The target is the G:T/U-mismatch repair DNA glycosylase from Mucilaginibacter.

Target sequence: MNPIHTPRPTIEWKAQLDDGSDFYTEEAIAESDKLIDNYLSALQVATNEYAMWKAIETAVKAFDQLNMDHDYFIETTEREDLAAYIQKAAEAAGLFYDGDVTEEWREEW

Starting antibody Fv, with its heavy chain (HC) and light chain (LC) each numbered sequentially: VH: QVQLKESGPGLVAPSQSLSITCTVSGFSITKYYANWVRQPPEKGLEWLGMIKRGGTKEYNSALKSRLSITKDNSKSQVFLKMNSLQTDDTARYYCAMWTFLMEGNYWGQGTLVTVSA VL: NIMMTQSPSSLAVSAGEKVTMSCKSSQSLRLSNINNSPLAWYQQKPGQSPKLLIYWASIRYSGVPDRFTGSGSGTDFTLTINSVQTEDLAVYYCHQWYSGSTFGGGTKLEIK

Here is the predicted structure of the unmutated complex.
Amino acid sequence: MNPIHTPRPTIEWKAQLDDGSDFYTEEAIAESDKLIDNYLSALQVATNEYAMWKAIETAVKAFDQLNMDHDYFIETTEREDLAAYIQKAAEAAGLFYDGDVTEEWREEW
Amino acid sequence: QVQLKESGPGLVAPSQSLSITCTVSGFSITKYYANWVRQPPEKGLEWLGMIKRGGTKEYNSALKSRLSITKDNSKSQVFLKMNSLQTDDTARYYCAMWTFLMEGNYWGQGTLVTVSA
Amino acid sequence: NIMMTQSPSSLAVSAGEKVTMSCKSSQSLRLSNINNSPLAWYQQKPGQSPKLLIYWASIRYSGVPDRFTGSGSGTDFTLTINSVQTEDLAVYYCHQWYSGSTFGGGTKLEIK
Repeated sequence: MNPIHTPRPTIEWKAQLDDGSDFYTEEAIAESDKLIDNYLSALQVATNEYAMWKAIETAVKAFDQLNMDHDYFIETTEREDLAAYIQKAAEAAGLFYDGDVTEEWREEW
Repeated sequence: QVQLKESGPGLVAPSQSLSITCTVSGFSITKYYANWVRQPPEKGLEWLGMIKRGGTKEYNSALKSRLSITKDNSKSQVFLKMNSLQTDDTARYYCAMWTFLMEGNYWGQGTLVTVSA
Repeated sequence: NIMMTQSPSSLAVSAGEKVTMSCKSSQSLRLSNINNSPLAWYQQKPGQSPKLLIYWASIRYSGVPDRFTGSGSGTDFTLTINSVQTEDLAVYYCHQWYSGSTFGGGTKLEIK
């Protein structure tokens, strides 16, 4: 799997929090980074396209729960950035799909 | 106990429309892609189209102008309408359900539709 | 539509023999070098509905005996039955769900 050079959306969220935004919390960002780490690890060990889709499904469902736990802070901008990141990471692992890879499982973000 | 059951007219005159209902029991259809597939006598399977879990529809490009697929999640029903039938539309019509990853795959018994004057 | 071409159209073998059948797509069912494609194999016994045997080119569906093996990627796919049994009399179809859906023309397996 190639390194992913696209920055995580949590980098921008942290920058806004540090600049005084009360829209994000340290806890939500830290938990989001943990979910991204888990996703990247799952992609790295995936040996087939089915396993990559299962990694995507798991990540998307985990962000459903995280969003519910943290006052639905994932709104339009956050959603677009997160979905794009999930897709870019999948592309770096070799999965190419014409469409939003997250839409099949996204319920709460 | 999972069951998909197609209910259709049996016999249809040429140039008329076909309506078939697929009634599903034993699971929720909300997470499934609902498909219609037909099989003429002694021939292979031909996909007609589907309605995705979110309501987006895709059709076999050769038949698209004659097809309409809808569903009612609350009644666990999927509907096929096909216009302008001709004798070569005589086939067994199946409803089939599968998920995006094909982790669930269910077929009805099919219903025979004969197009004859 | 992606075209799916199966060969042979029919074959006859004795029980216990190994059978291999081919399915080819008119375009790649994926853009990567990674194995598994959205390609399925179905068995249709006389008078019955199709039943899923293999999905993602090589994964056996629940309850499918291990004598059924799927392989291939990209455009070229194979179903193998390692030791054919009399109940395997059927037509076998490949199916892509990468873009819309398309079934192959079928391979009819007869047992001598």

All structures and outcomes here are computed predictions, with no laboratory measurement behind them.

## Step 1: A lysine and an isoleucine

The first substitutions were HC Lys31Ser + LC Ile34Gly. The lysine formed a salt bridge with target Glu107, and the isoleucine rested against target Asn48, Glu49 and Met52.

The predicted interaction with the target was essentially unaffected, and the starting design stayed in place. Neither new residue made a lasting contact, which suggests that both original side chains were dispensable.

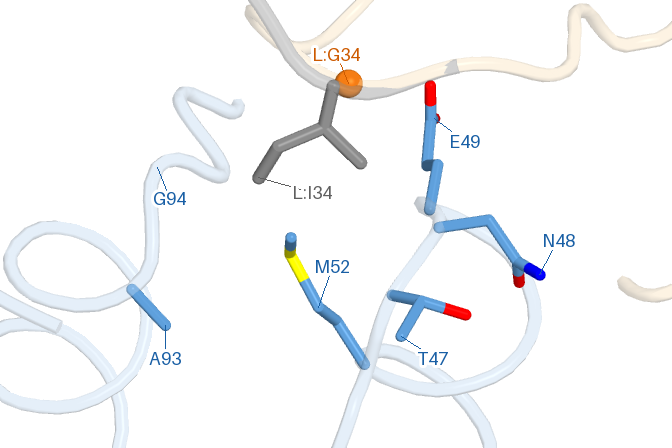
LC Ile34Gly near target Asn48, Glu49 and Met52, with the old side chain in gray, the new one in orange and the target's residues in blue. The close-ups each come from a single predicted structure, whose polar contacts are dashed; only those that persist from model to model count as bonds in the text.

## Step 2: Three arginines and an asparagine

Next came HC Tyr33Arg + HC Gly54Arg + LC Leu31Asn + LC Pro38Arg. The tyrosine lay against target Glu104 and hydrogen-bonded to it, while the leucine grazed target Phe96. The glycine and proline had no regular partners.

With these in place, the binder plausibly bound better in the prediction, and it became the best design so far. HC Arg33 and LC Arg38 formed salt bridges with target Glu104 and Glu49, respectively. HC Arg54 hydrogen-bonded to the backbone of target Glu103 and Arg106, and its neighbor HC Arg53 also reached the Arg106 backbone. LC Asn31 settled against target Glu49, Leu95 and Phe96, bonding to the Phe96 backbone. The wider polar network probably helped, though no single substitution can take the credit.

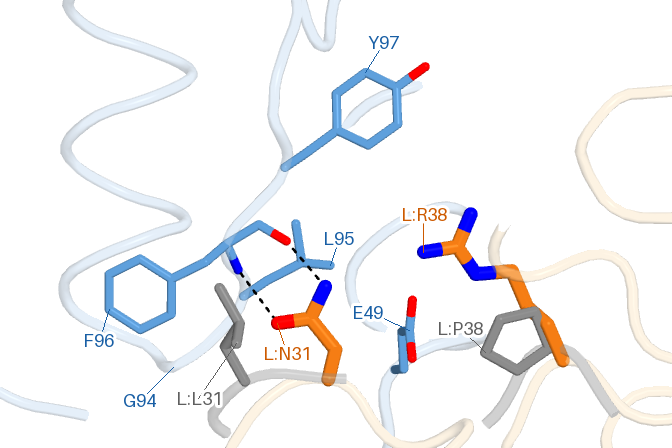
LC Leu31Asn + LC Pro38Arg beside target Glu49, Leu95 and Phe96.

## Step 3: Resizing two hydrophobic residues

HC Phe100Trp + HC Leu101Val altered CDR-H3, the third binding loop of the heavy chain. The phenylalanine nestled among target Trp53, Tyr97, Glu104 and Trp105, and the leucine among target Tyr50, Trp53 and Trp105.

With this pair, predicted binding suffered badly, and the variant was dropped. Both new residues lost touch with target Trp105, and LC Asn36 lost its hydrogen bond to target Asn48. This aromatic patch seems to require a particular shape as well as hydrophobicity.

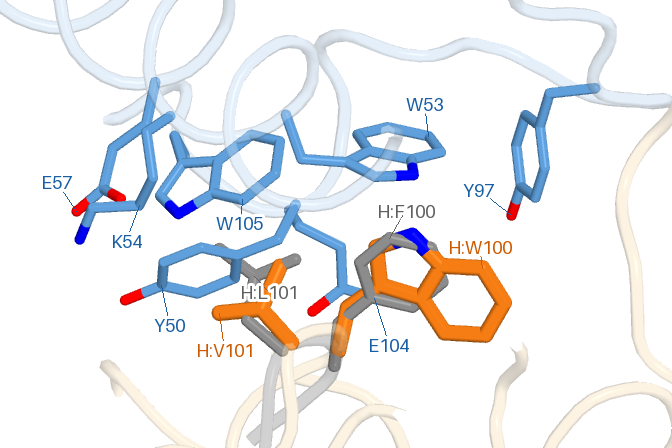
HC Phe100Trp + HC Leu101Val with target Tyr50, Trp53, Tyr97 and Trp105.

## Step 4: Trading rings and charges

HC Arg54Trp + HC Phe100Glu replaced the arginine bonded to the target backbone and the phenylalanine in the aromatic patch.

Of the two designs, the better predicted binder remained the best design so far. HC Trp54 held on to target Glu103, but the bonds to the target's Arg106 backbone disappeared. HC Glu100 touched only target Glu104. Giving up aromatic packing and setting one acid beside another probably contributed to the loss.

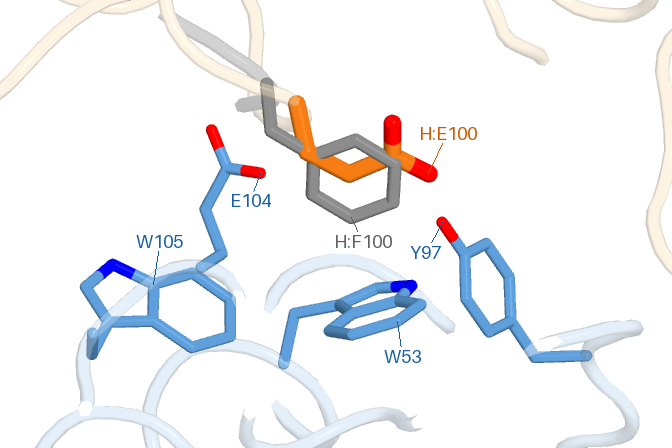
HC Phe100Glu with target Trp53, Tyr97, Glu104 and Trp105.

## Step 5: Two valines in CDR-L1

LC Ser32Val + LC Asn36Val changed a serine that brushed target Gly94 and Phe96, and the asparagine hydrogen-bonded to target Asn48.

The pair was predicted to be detrimental to binding and was not kept. LC Val32 made no stable contact, and LC Val36 touched Asn48 without bonding to it. LC Asn35 also lost its backbone bond to target Glu49, and LC Trp56 came away from target Trp53. The branched valines may have shifted the loop as a whole, which could matter more than any one bond.

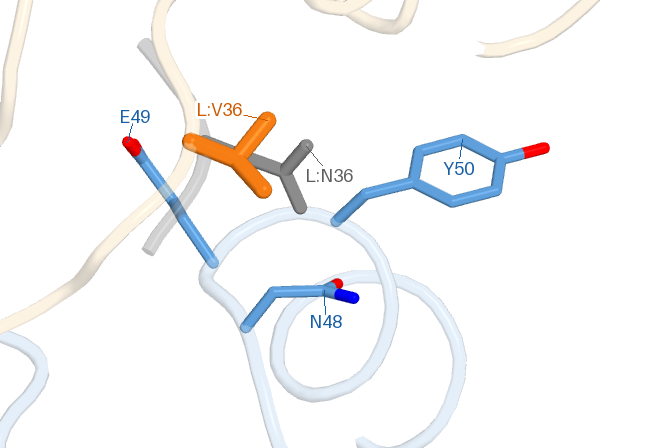
LC Asn36Val beside target Asn48, Glu49 and Tyr50.

## Step 6: Four positions across both chains

This step combined HC Arg53Tyr + LC Ile34Leu + LC Arg38Asp + LC Tyr55Phe. HC Arg53 paired with target Glu107 and bonded to the nearby backbone, while LC Arg38 paired with target Glu49. The isoleucine touched target Glu49 and Met52, and the tyrosine skimmed target Tyr50.

Relative to the best design so far, computed binding deteriorated sharply, and the set was discarded. LC Leu34 and LC Phe55 both found packing partners, but HC Tyr53 made only glancing contacts and LC Asp38 put a negative charge beside Glu49. Losing the two arginines from acidic surroundings is the likeliest explanation.

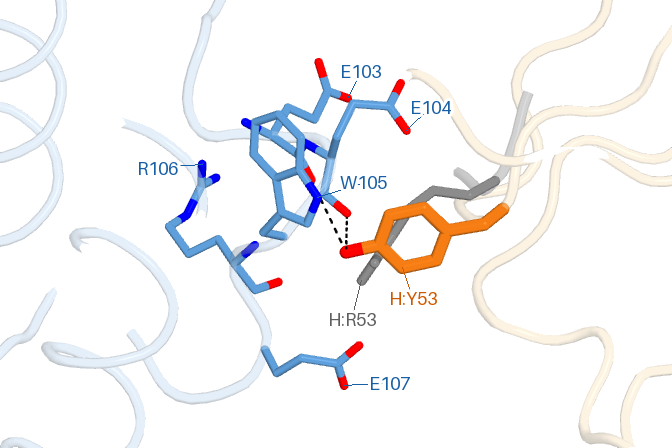
HC Arg53Tyr beside the target stretch from Glu103 to Glu107.

## Step 7: A serine and a charge reversal

HC Arg54Ser + HC Glu103Arg revisited the arginine on the target backbone and changed a CDR-H3 glutamate. That glutamate hydrogen-bonded to target Tyr50 and formed a salt bridge with target Lys54, while sitting near the like charge of target Glu57.

The modelled interaction suffered greatly, so neither substitution went forward. HC Arg103 gained a salt bridge with Glu57 but lost the Lys54 pairing and the Tyr50 hydrogen bond. HC Ser54 bonded only to target Glu103. Apparently, one new salt bridge could not replace the contacts given up.

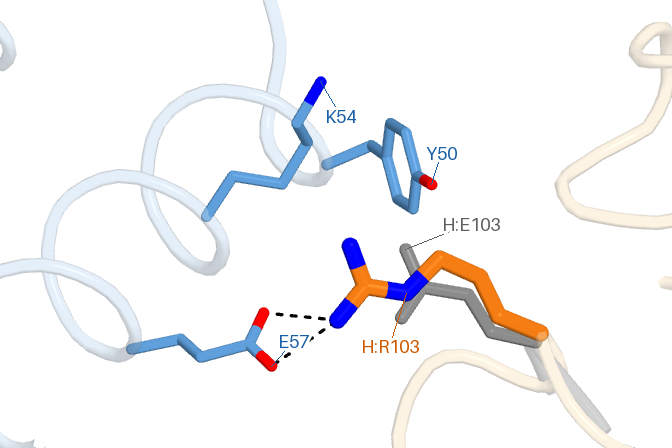
HC Glu103Arg with target Tyr50, Lys54 and Glu57.

## Step 8: A proline, a serine and two aspartates

The substitutions were HC Glu103Pro + LC Asn31Ser + LC Ser32Asp + LC Asn36Asp. The glutamate engaged target Tyr50 and Lys54, LC Asn31 and LC Ser32 lay by target Phe96, and LC Asn36 bonded to target Asn48.

With all four in place, the binder was predicted to bind far worse and was set aside. It could not be placed reliably on the target, so there were no new contacts to explain the result.

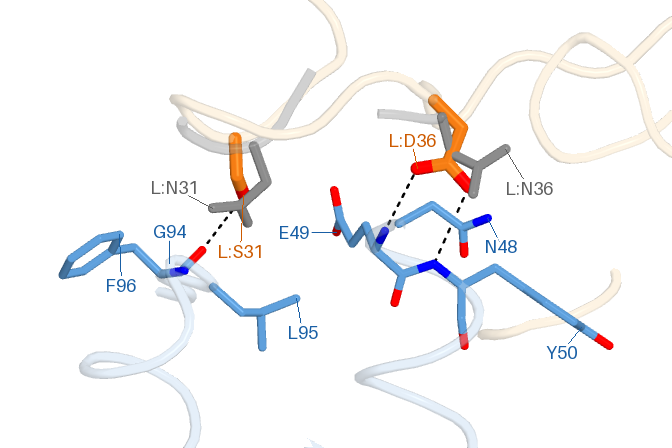
LC Asn31Ser + LC Asn36Asp with target Asn48, Glu49 and Phe96.

## Step 9: Smaller side chains near target Tyr50

HC Leu101Gly + LC Tyr55Ser trimmed the leucine in the aromatic patch and the tyrosine at the edge of target Tyr50.

Here predicted binding fell steeply, and the variant was rejected. HC Gly101 scarcely reached Tyr50, LC Ser55 had no consistent partner, and HC Glu103 stopped packing against target Tyr50 and Lys54. Removing so much bulk probably left a gap and loosened the neighboring contacts.

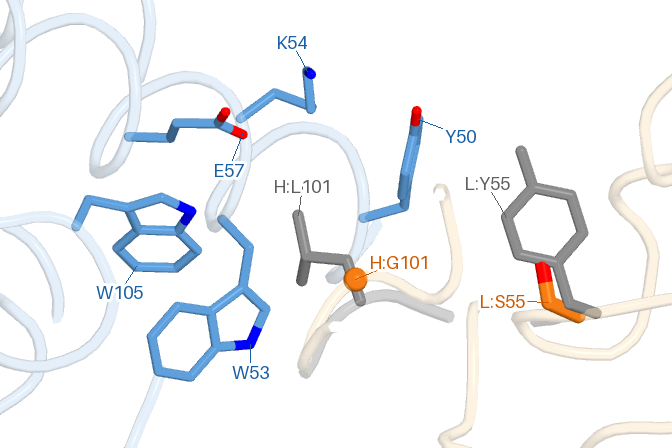
HC Leu101Gly + LC Tyr55Ser with target Tyr50, Trp53 and Trp105.

## Step 10: A glycine and an arginine

HC Gly104Glu + LC Arg30His changed two residues that had no persistent contact with the target.

Of the two designs, the better predicted binder was the variant, which became the best design so far. HC Glu104 still had no partner, LC His30 just brushed target Glu49, and LC Asn36 lost its hydrogen bond to target Asn48. These contacts do not explain the gain, though an indirect effect on loop shape is possible.

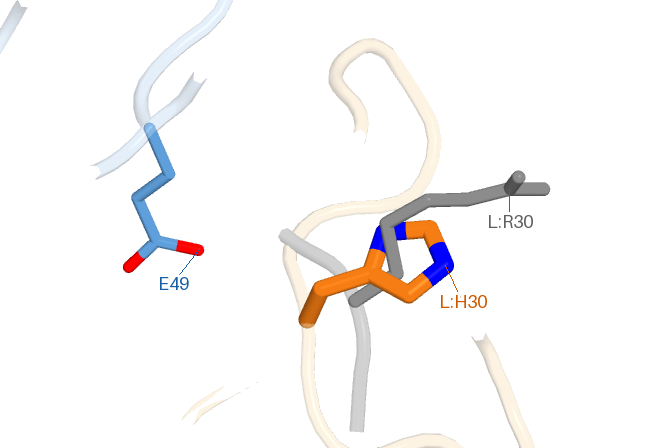
LC Arg30His near target Glu49.

## Step 11: Two asparagines

In HC Asn105Ala + LC Asn35Thr, the first asparagine had no regular target partner. The second shared a backbone-to-backbone hydrogen bond with target Glu49.

The pair was predicted to be roughly neutral for binding and was not adopted. HC Ala105 stayed clear of the target, while LC Thr35 only grazed target Asn48 and Glu49. That backbone bond appears to have been expendable.

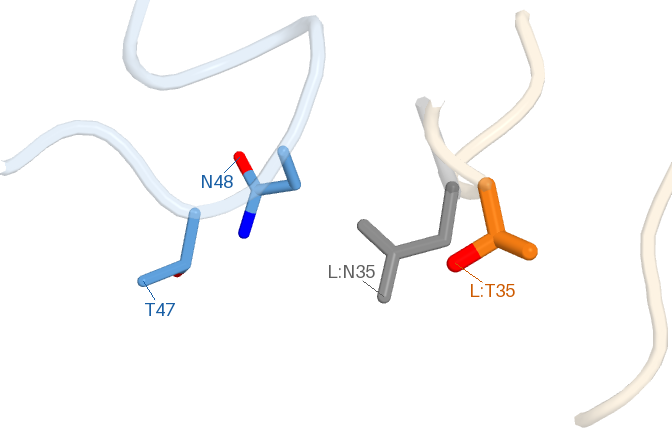
LC Asn35Thr near target Thr47 and Asn48.

## Step 12: Two reversions and two new positions

HC Arg33Tyr + HC Met102Pro + LC His30Arg + LC Ser37Asp brought back two starting residues. The outgoing arginine paired with target Glu104 and the histidine brushed target Glu49. The methionine and serine made no lasting contacts.

Against the best design so far, computed binding deteriorated, and the set was dropped. HC Tyr33 regained its hydrogen bond and packing with Glu104, the other three found no partners, and LC Tyr55 slipped off target Tyr50. The proline may have distorted CDR-H3, but the contacts single out no cause.

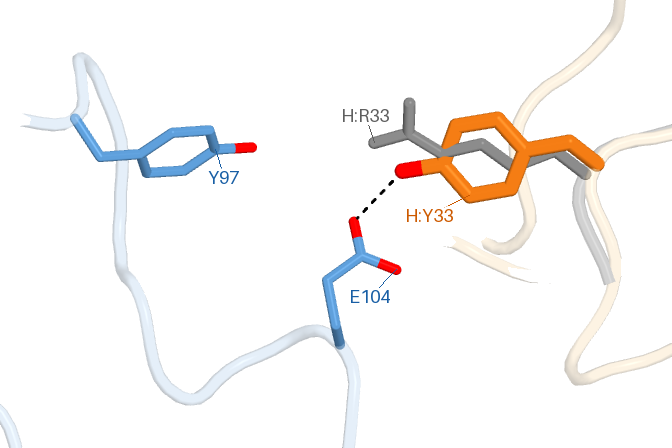
HC Arg33Tyr beside target Tyr97 and Glu104.

## Step 13: Around the aromatic patch

Next was HC Phe100Ala + HC Leu101Lys + LC Tyr55Pro + LC Ile59Leu. Both HC residues sat against target Trp53 and Trp105, and both LC residues leaned on target Tyr50.

The predicted interaction suffered severely, and the variant was discarded. The antibody moved to a different pose, with HC Ala100 on target Phe23 and HC Lys101 paired with target Glu78. Neither new LC residue engaged the target. Stripping away hydrophobic packing probably removed the anchor for the original site.

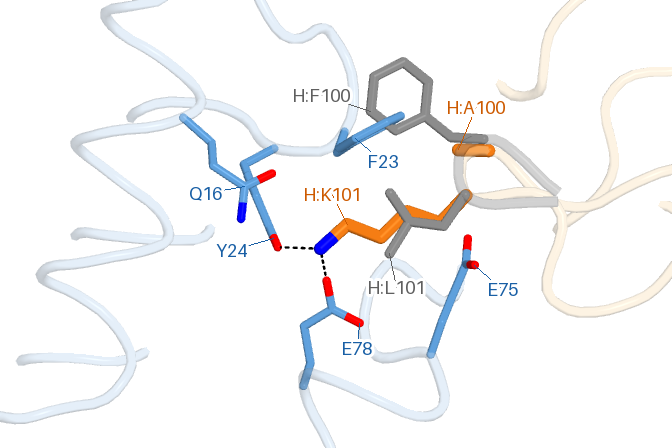
HC Leu101Lys + HC Phe100Ala near target Phe23, Tyr24, Glu75 and Glu78, with the earlier binder overlaid on the variant's pose.

## Step 14: A lysine and a methionine

HC Leu101Lys + LC Asn35Met replaced the leucine among the target's aromatic rings and the asparagine bonded to the target's Glu49 backbone.

With these in place, the binder was expected to bind far worse, and it went no further. No dependable pose emerged, so contacts offer no explanation, although burying a charge among those rings would plausibly be costly.

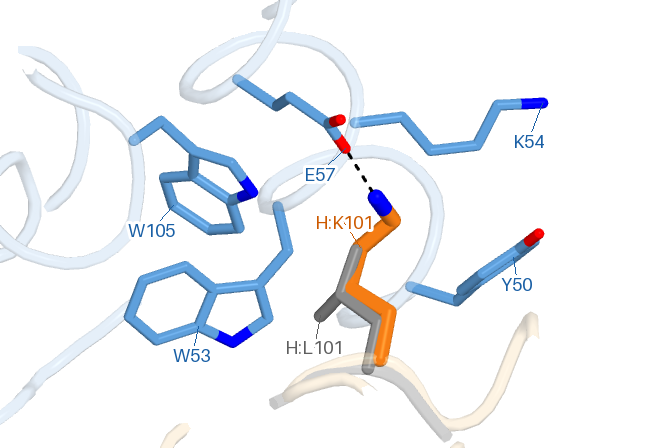
HC Leu101Lys with target Tyr50, Trp53 and Trp105.

## Step 15: An aspartate and a threonine

HC Arg33Asp + LC Asn35Thr reversed the charge paired with target Glu104 and again replaced the asparagine bonded to target Glu49.

In this case predicted binding was about the same, and the best design so far stood. HC Asp33 sat near the like charge of Glu104, LC Thr35 had no stable contact, and HC Arg53 lost some of its hold on target Glu103 and Glu104. The HC Arg33 salt bridge therefore seems to have contributed little.

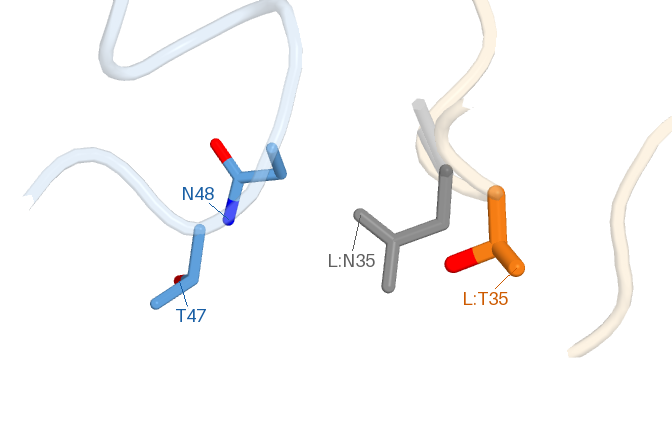
LC Asn35Thr with target Thr47 and Asn48.

## Step 16: A valine and a glycine

HC Leu101Val + LC Asn31Gly shortened the leucine touching target Tyr50, Trp53 and Trp105, and the asparagine resting on target Phe96.

Of the two designs, the best design so far was by a wide margin the better predicted binder. LC Gly31 made backbone hydrogen bonds with target Glu49 and Phe96, but HC Val101 fell short of Trp105, and LC Tyr55 left Tyr50. Together with step 3, this suggests that leucine's reach matters, though valine was never tried alone.

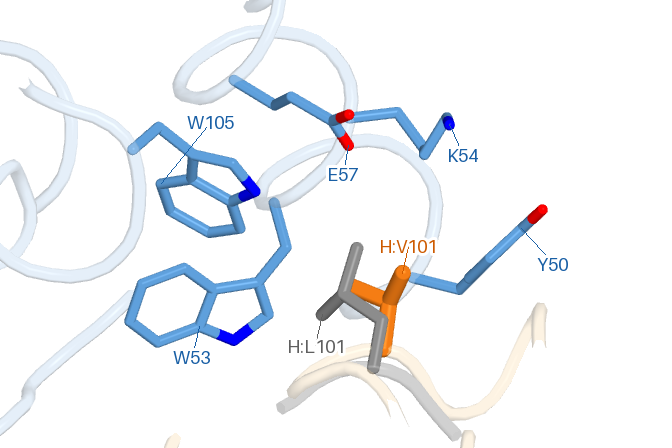
HC Leu101Val with target Tyr50, Trp53 and Trp105.

## The final design

The overall best design came from step 10 and carried HC Tyr33Arg + HC Gly54Arg + HC Gly104Glu + LC Arg30His + LC Leu31Asn + LC Pro38Arg. It was predicted to bind far better than the start, with a confidently modelled interface.

Final sequence: VH: QVQLKESGPGLVAPSQSLSITCTVSGFSITKYRANWVRQPPEKGLEWLGMIKRRGTKEYNSALKSRLSITKDNSKSQVFLKMNSLQTDDTARYYCAMWTFLMEENYWGQGTLVTVSA VL: NIMMTQSPSSLAVSAGEKVTMSCKSSQSLHNSNINNSRLAWYQQKPGQSPKLLIYWASIRYSGVPDRFTGSGSGTDFTLTINSVQTEDLAVYYCHQWYSGSTFGGGTKLEIK

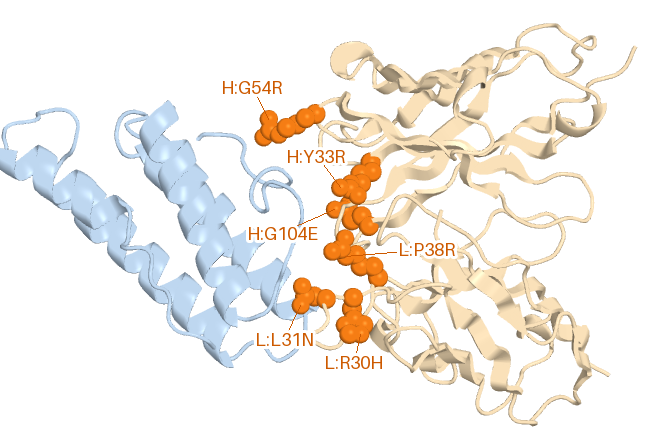
The final complex, with the target in pale blue, the binder in pale orange and the side chains that differ from the start as orange spheres.

## What this target wants from a binder

Substitutions always came in groups, so the role of each position is an inference. Most consistently, the predictions favored a closely fitted hydrophobic pair, HC Phe100 and HC Leu101, against target Tyr50, Trp53, Tyr97 and Trp105. Every variant that changed either one fared worse. LC Tyr55, Trp56 and Ile59 completed the packing around target Tyr50.

Around that core, the predictions favored matched polar partners: HC Arg53 for target Glu107, LC Arg38 for target Glu49, and HC Glu103 for target Lys54 and Tyr50. The preferred designs also kept HC Arg54 on the target backbone and asparagines at LC positions 31 and 36. HC Glu104 + LC His30 helped as a pair for unclear reasons, while HC positions 31, 33 and 105 and LC positions 34 and 35 each tolerated at least one change.

The predictions argued against resizing or charging the hydrophobic pair, reversing the charge at HC position 103 or LC position 38, and putting valines at both LC positions 32 and 36.